Scientist: The target is the exodeoxyribonuclease 7 small subunit from Actinomycetota.

Target sequence: MSEESLSYEQARAELVAVVEKLEAGGATLEESLGLWERGEKLADTCQAWLDGARERLEKARAAEA

Starting antibody Fv, numbered sequentially along each chain: VH: EVQLLESGGGLVQPGGSLRLSCAASGFTFSSNIMSWVRQAPGKGLEWVSSILGRAGITYYADSVKGRFTISRDNSKNTLYLQMNSLRAEDTAVYYCARFPFYPILDPSGGIVWGQGTTVTVSS VL: QAVLTQPASLSASPGASASLTCTLRSGISVSSRFIYWYQQKPGSPPQYLLRYSSDSKLQQGSGVPSRFSGSKDASANAGILLISGLQSEDEADYYCMIRSFISMVFGGGTKLTVL

This is the structural model for those sequences.
């Protein structure tokens, strides 16, 4: 967990790059599995950010009432 | 619009061969996992094979390994399934399917299926 | 031994809830694994519903009603598709699936009847 607390935009961009690398060809099976596992972690990071944003918006709407 | 259209199905004798094609439109073909999934009459879904983009990494269900070959031609936006040494149990509707690697990247909900092409293996 | 086992059929009343189970065979743990769920109506291709690993790792397909959700029963080594507020349109075949990289395995499917 060394110092990489990724923003949503950074995690999403890296996830897109993982997919592009997986589809470009030339990676070994071992490399492709590693990329896929990294992609799962990035997808989790993206989801966590979206869940957090939804929570803040719901609080803001409740506070308006 | 995202569309998948299968073709190449038909009636074939046991031991015969067929080549299925799947024409894709409305998306970048290389950005997804492309797969074949079949459904025998009155039965459930069975994954047959997947191919990773341009990479040539392929996986097969045990039931077809060594007999079927998945391939793609990105310049024609077309997925193929070469089926050799066909058996009666290969009789099914064969679907071409696009599976996103990560659903979060595909706000449209991800999976696109074709309408299927029917393969009948019978004497 | 089948990798994923689903009951062949399940009946439930309109407005009730249904829990559709997907049991993984011995040697494959449901823990930390996404279980994918698909709905298929007669004459149509299957439609993606959701994937579930935990309440914080639930990803619904676009346009899927919030009454569709997931859970797990760790003691039974099973994933569960939860459908609340059952409607007649929910009558369909439901498949679970697990994947590893680009390999996939589907369950045998459950026919849900809404009576």
């Amino acid at each position: 967990m060394s110092e990489e607390s990724l923003s949503y935009e950074q995690a999403r961009a890296e996830l897109v790059a993982v997919v592009e690398k997986l589809e470009a060809g030339g990676a070994t099976l071992e490399e492709s599995l590693g990329l896929w596992e990294r992609g799962e972690k990035l997808a989790d990071t993206c989801q966590a950010w979206l869940d957090g944003a939804r929570e803040r918006l719901e609080k803001a709407r409740a506070a308006e009432a | 619009e995202v569309q998948l259209l299968e073709s190449g199905g038909g009636l074939v004798q046991p031991g015969g061969s067929l080549r299925l094609s799947c024409a894709a439109s409305g998306f970048t073909f290389s950005s997804n996992i492309m797969s074949w999934v079949r459904q025998a009459p009155g039965k459930g879904l069975e994954w047959v094979s997947s191919i990773l983009g341009r990479a040539g990494i392929t996986y097969y269900a045990d039931s077809v390994k060594g007999r079927f070959t998945i391939s793609r031609d990105n310049s024609k936006n077309t997925l193929y399934l070469q089926m050799n040494s066909l058996r009666a149990e290969d009789t099914a509707v064969y679907y071409c399917a696009r599976f996103p690697f990560y659903p979060i990247l595909d706000p449209s909900g991800g999976i696109v299926w074709g309408q299927g092409t029917t393969v009948t293996v019978s004497s | 031994q089948a990798v994923l086992t689903q009951p062949a059929s399940l009946s439930a009343s309109p407005g009730a809830s249904a829990s559709l189970t997907c049991t993984l065979r011995s040697g494959i743990s449901v823990s930390s694994r996404f279980i994918y769920w698909y709905q298929q109506k007669p004459g149509s291709p299957p439609q993606y519903l959701l994937r579930y690993s935990s309440d914080s790792k639930l990803q619904q397909g676009s346009g899927v009603p919030s009454r569709f959700s997931g859970s797990k029963d760790a003691s039974a080594n099973a994933g569960i598709l939860l459908i609340s507020g059952l409607q007649s349109e929910d009558e369909a075949d439901y498949y679970c699936m697990i994947r590893s990289f680009i390999s996939m395995v589907f369950g045998g499917g459950t026919k849900l009847t809404v009576l």

Colleague: All structures and outcomes here are computed predictions rather than measurements.

Scientist: How does the first round fare, with heavy I57D/Y102F and light F34Y?

Colleague: It comes out ahead in the prediction and becomes the current lead. Heavy Y102 sits in CDR-H3 among target L15, V19, W36, G39 and E40. Phenylalanine gives up a hydrogen bond to the target's W36 backbone, but keeps those neighbours and adds V18 and A43. In CDR-L1, light Y34 bonds to target D44, which phenylalanine only grazes. Heavy 57 in CDR-H2 makes little contact either way. A nonpolar ring in a largely hydrophobic site and a hydroxyl near an acid both make sense, but their effects cannot be separated.

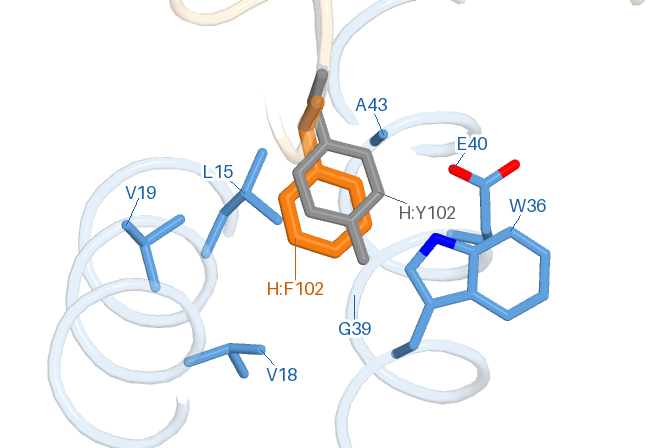
Heavy Y102F, with the old side chain gray, the new one orange, and target residues including V18, W36 and A43 blue. In every panel, a dashed line is a polar contact in that particular model; only those that persist from model to model count as bonds in the text.

Scientist: What about heavy I104V, also in CDR-H3?

Colleague: It is predicted to be tolerated, with no real gain, so isoleucine stays. Valine, one carbon shorter, still rests against target A43, C46 and Q47 but no longer reaches L50. That contact appears dispensable by itself.

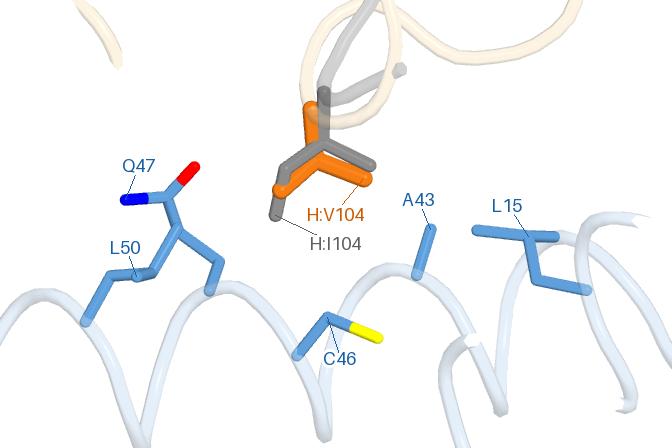
Heavy I104V beside target A43, C46, Q47 and L50.

Scientist: And light F101T in CDR-L3?

Colleague: That variant is expected to be a far weaker binder. The phenylalanine lies against target L22, S32 and W36. With threonine, the complex cannot be placed reliably, so its contacts are unknown. A small polar side chain is probably a poor replacement for a ring on this mostly nonpolar surface.

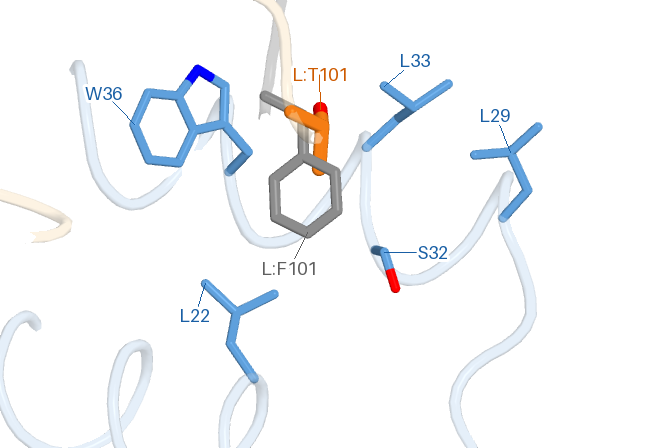
Light F101T with target L22, S32, L33 and W36.

Scientist: What does heavy F102L do?

Colleague: It is predicted to be very damaging. Heavy F102 touches target L15, V18, V19, W36, G39, E40 and A43, while the leucine variant yields no trustworthy arrangement to compare. My inference is that hydrophobicity alone is insufficient, and that this site suits a broad, flat ring.

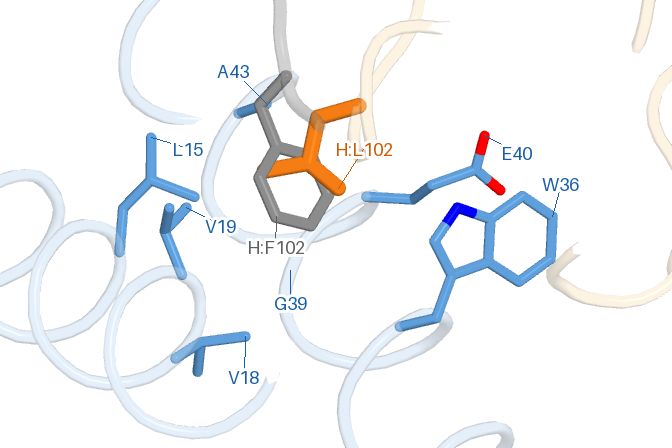
Heavy F102L amid target L15, V18, V19 and W36.

Scientist: Next door, how does heavy F101W fare?

Colleague: This substitution is predicted to be highly advantageous, and it joins the current lead. Like phenylalanine, tryptophan lies against target V19, L22 and E23, but it also hydrogen-bonds to E23. Its indole offers both a nonpolar face and an NH donor, which plausibly suits a hydrophobic patch bordered by an acid. Meanwhile, light F101 trades target L22 for L33.

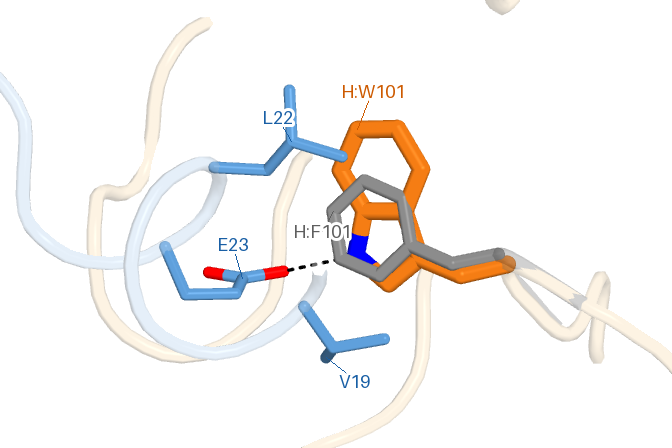
Heavy F101W against target V19, L22 and E23.

Scientist: Suppose heavy A55Q/L105V is combined with light S100V.

Colleague: The combination falls far behind in the prediction. In CDR-H2, heavy A55 touches target E23 and bonds to it through the backbone, whereas glutamine only skims that area. In CDR-H3, heavy L105 rests on target R12, L15 and V16, but valine ends up at L50. The salt bridge from light R51 to target E40 also goes. Light 100 in CDR-L3 hardly meets target W36 in either form. The heavy substitutions look more disruptive, though this round alone cannot divide the blame.

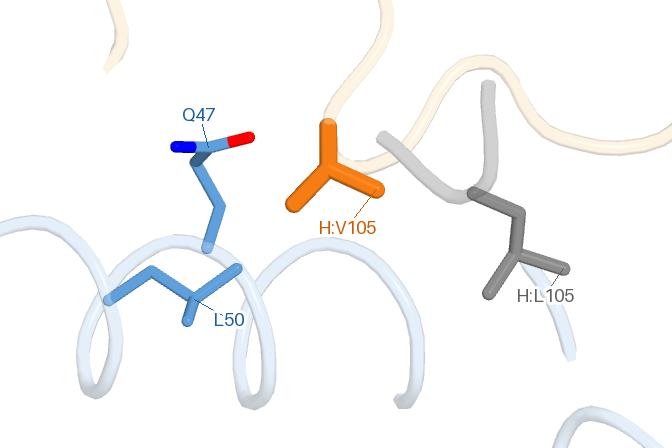
Heavy L105V near target Q47 and L50, with the old binder laid onto the new pose.

Scientist: How about heavy L52Y/W101Y with light F101Y?

Colleague: Together they are predicted to be harmful. Heavy Y101 keeps the tryptophan's neighbours and adds target W36, but lacks the hydrogen bond to E23. In CDR-H2, heavy 52 goes from marginal contact to nothing steady, and the backbones of heavy G53 and R54 let go of target E23. The light R51 salt bridge is lost too. Light Y101 covers target S32, L33 and W36 just as phenylalanine does. The thinner bonding around target E23 is a plausible cause, though no substitution is isolated.

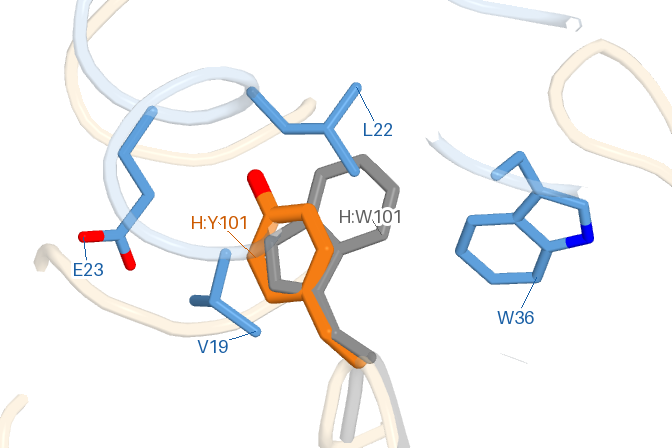
Heavy W101Y with target V19, L22, E23 and W36.

Scientist: What happens with light R99W in CDR-L3?

Colleague: A much weaker binder is expected. Both arginine and tryptophan lean on target W36, so the local contact explains little. Elsewhere, light R51 loses its salt bridge to target E40. Adding bulk or removing a positive charge near that acid may unsettle the region.

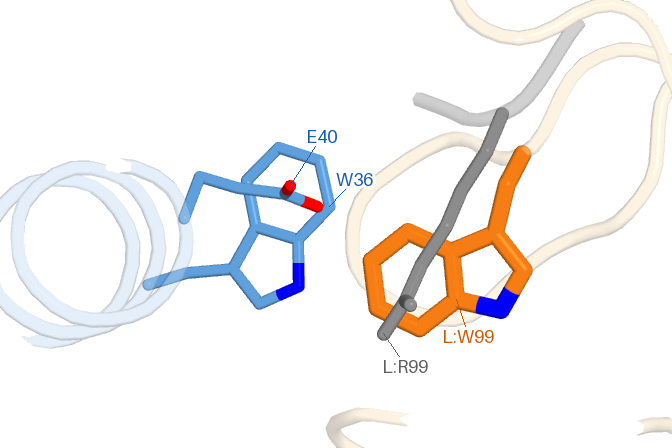
Light R99W beside target W36 and E40.

Scientist: And light F101I?

Colleague: It is predicted to be strongly damaging. Isoleucine retains target S32 and L33 but loses W36. New contacts elsewhere, including a salt bridge from heavy R54 to target E20, do not compensate. Taken with the threonine variant, this suggests that the position needs an aromatic ring's reach to meet the target tryptophan.

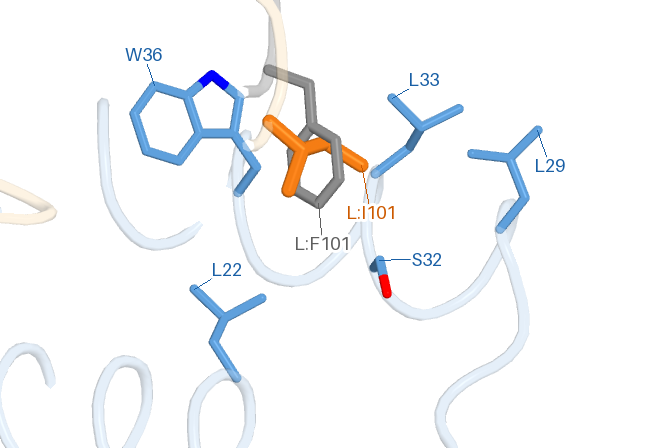
Light F101I facing target S32, L33 and W36.

Scientist: What is the outcome of heavy G53E in CDR-H2?

Colleague: It comes out far behind in the prediction. The glycine bonds to target E23 through its backbone. Glutamate instead presses a second negative charge against that acid, and heavy R54 and W101 both lose their hydrogen bonds to it. Repulsion and crowding probably combine, so one side chain disturbs several interactions.

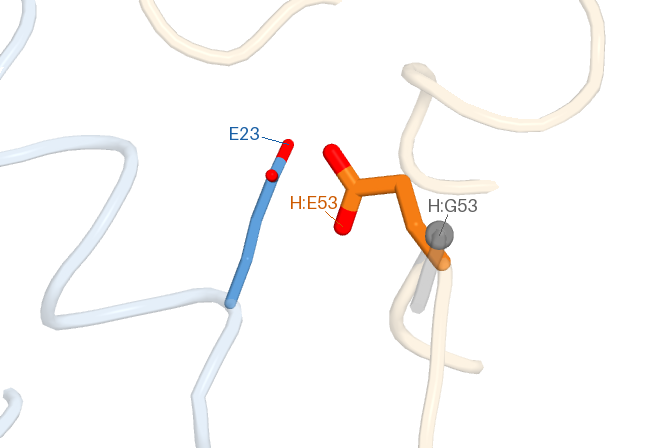
Heavy G53E next to target E23.

Scientist: How does heavy P103A in CDR-H3 compare?

Colleague: It is predicted to be harmless but brings no advantage, so proline stays. Neither residue has a lasting contact with the target, and light F101 picks up target L29. The loop apparently manages without proline's rigidity here.

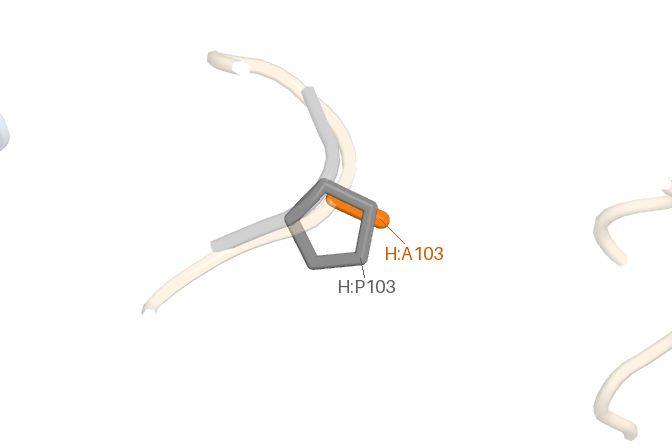
Heavy P103A, with no target residue close enough to draw.

Scientist: What about heavy L105V by itself?

Colleague: Even alone, it is predicted to be very harmful. Leucine's contacts with target R12, L15 and V16 give way to valine's contact with L50 and a backbone hydrogen bond to Q47. Heavy I104 moves the opposite way, leaving target Q47 and L50 for L15, and the light R51 salt bridge breaks. The shorter, beta-branched side chain seems to rearrange the loop. This substitution could account for the earlier combined setback, although that does not clear its partners.

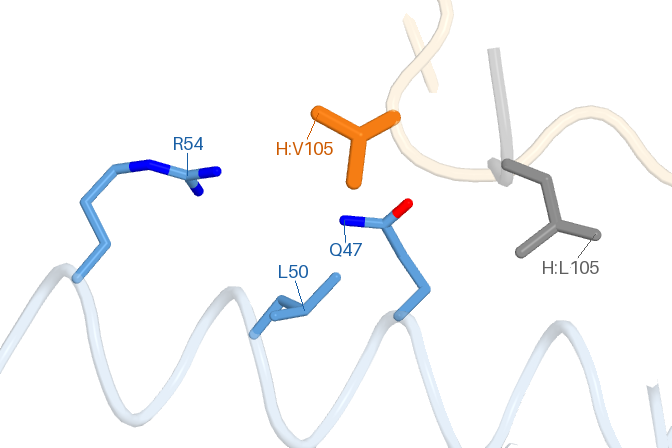
Heavy L105V near target Q47, L50 and R54, with the old binder superimposed on the new pose.

Scientist: And light Y34W?

Colleague: It comes out about level in the prediction, and tyrosine is kept. Tryptophan drops the hydrogen bond to target D44 and only brushes E40 and D44, while light F101 gains target L29. That hydrogen bond therefore seems not to be essential.

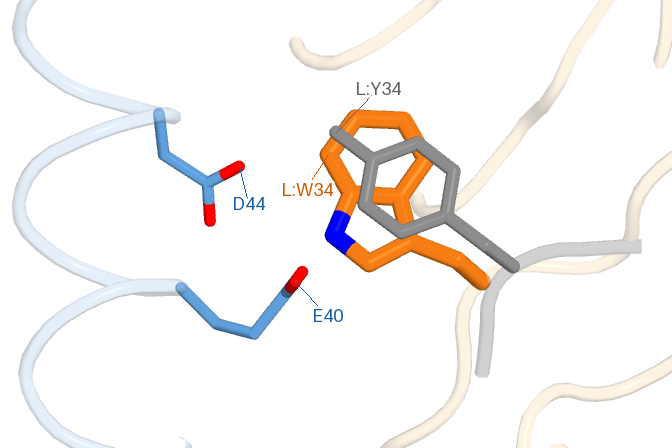
Light Y34W near target E40 and D44.

Scientist: What does heavy I33T do in CDR-H1?

Colleague: It is predicted to be helpful and is carried into the current lead. Isoleucine has no consistent target contact, whereas threonine bonds to target E23 through both backbone and side chain. A small hydroxyl donor probably suits that carboxylate better than a hydrocarbon does. Nearby, heavy R54 now bonds to the backbone of target E23, and heavy W101 keeps its hydrogen bond while losing its packing there. Heavy A55 also settles against target G25, and light Y34 against target D44.

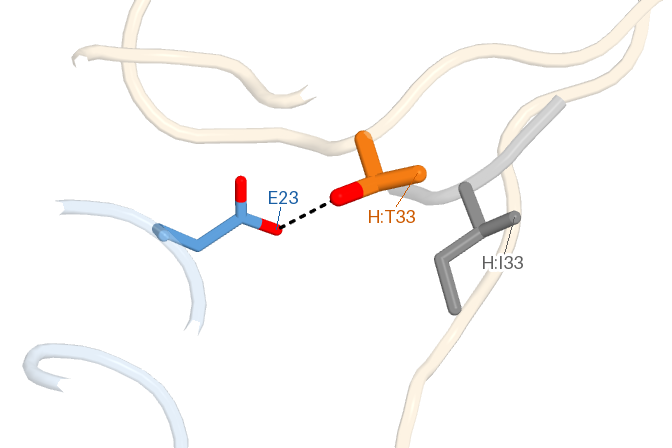
Heavy I33T beside target E23.

Scientist: How does heavy R54L/F102L fare with light Y34N?

Colleague: This variant is expected to be a much weaker binder. Heavy L54 touches target E23 and A24 but lacks the arginine's backbone bond. Heavy L102 holds target L15, G39 and E40 while losing V18, V19 and W36. Light N34 bonds to target E40 instead of D44. Light K57 also loses its salt bridge to target D44, and light F101 leaves target W36. Additional hydrogen bonds to target E40 do not offset all this. The result agrees with heavy F102L alone, but the shares of the other substitutions are unknown.

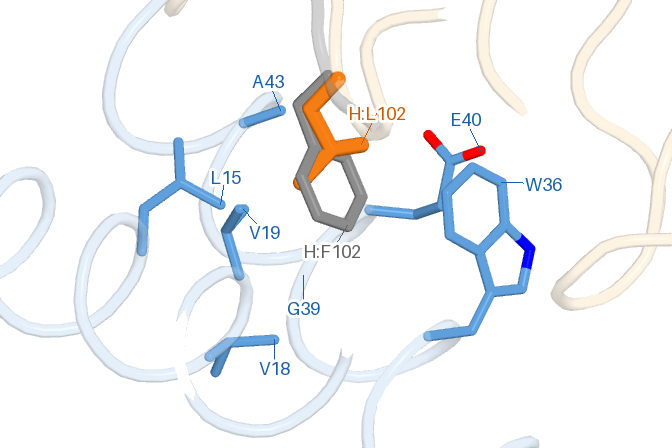
Heavy F102L among target L15, V18, V19, W36, G39 and E40.

Scientist: And light L58F in CDR-L2?

Colleague: It is predicted to be tolerated, leaving the current lead unchanged. Both side chains merely graze target Q47, so the larger ring seems to have little to engage.

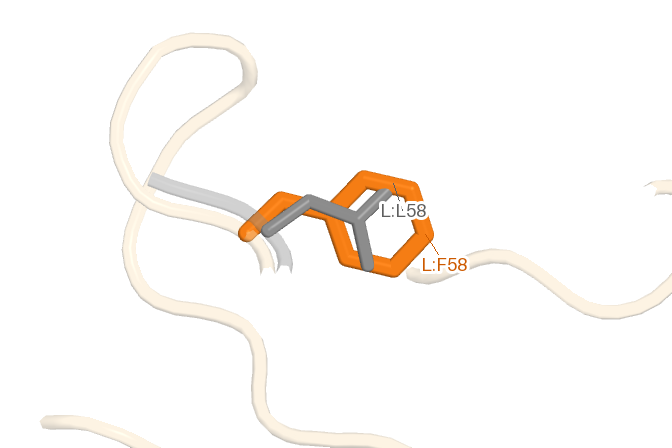
Light L58F, with no target residue near enough to show.

Scientist: Which design is best overall?

Colleague: The one carrying heavy I33T/I57D/F101W/Y102F and light F34Y, which is expected to be a far stronger binder than the start. Its interface is modelled with confidence, and in it heavy D57 also bonds to the backbone of target G26.

Its sequence is: VH: EVQLLESGGGLVQPGGSLRLSCAASGFTFSSNTMSWVRQAPGKGLEWVSSILGRAGDTYYADSVKGRFTISRDNSKNTLYLQMNSLRAEDTAVYYCARFPWFPILDPSGGIVWGQGTTVTVSS VL: QAVLTQPASLSASPGASASLTCTLRSGISVSSRYIYWYQQKPGSPPQYLLRYSSDSKLQQGSGVPSRFSGSKDASANAGILLISGLQSEDEADYYCMIRSFISMVFGGGTKLTVL

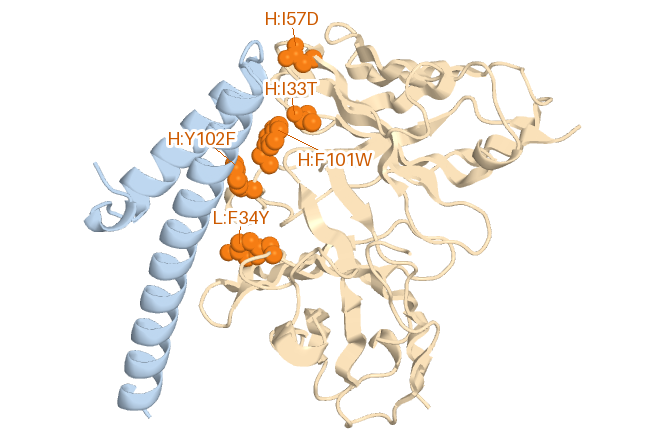
The whole final complex, with the target pale blue, the binder pale orange, and side chains that differ from the start as orange spheres.

Scientist: So what does this target want from a binder?

Colleague: The predictions favor large nonpolar side chains against its helices: phenylalanine at heavy 102 among target L15, V18, V19 and W36, phenylalanine at light 101 against target L33 and W36, and leucine at heavy 105 against target R12, L15 and V16.

They also favor surrounding target E23 with hydrogen-bond donors, namely tryptophan at heavy 101, threonine at heavy 33 and the CDR-H2 backbone, with glycine at heavy 53. Positive charges at light R51 and K57 complement target E40 and D44, though those salt bridges are never tested directly. There is some latitude at heavy 103 and 104 and at light 34 and 58.

The predictions argue against replacing either key phenylalanine with a smaller nonaromatic residue, shortening heavy L105 to valine, putting tryptophan at light 99, or placing an acid right against target E23.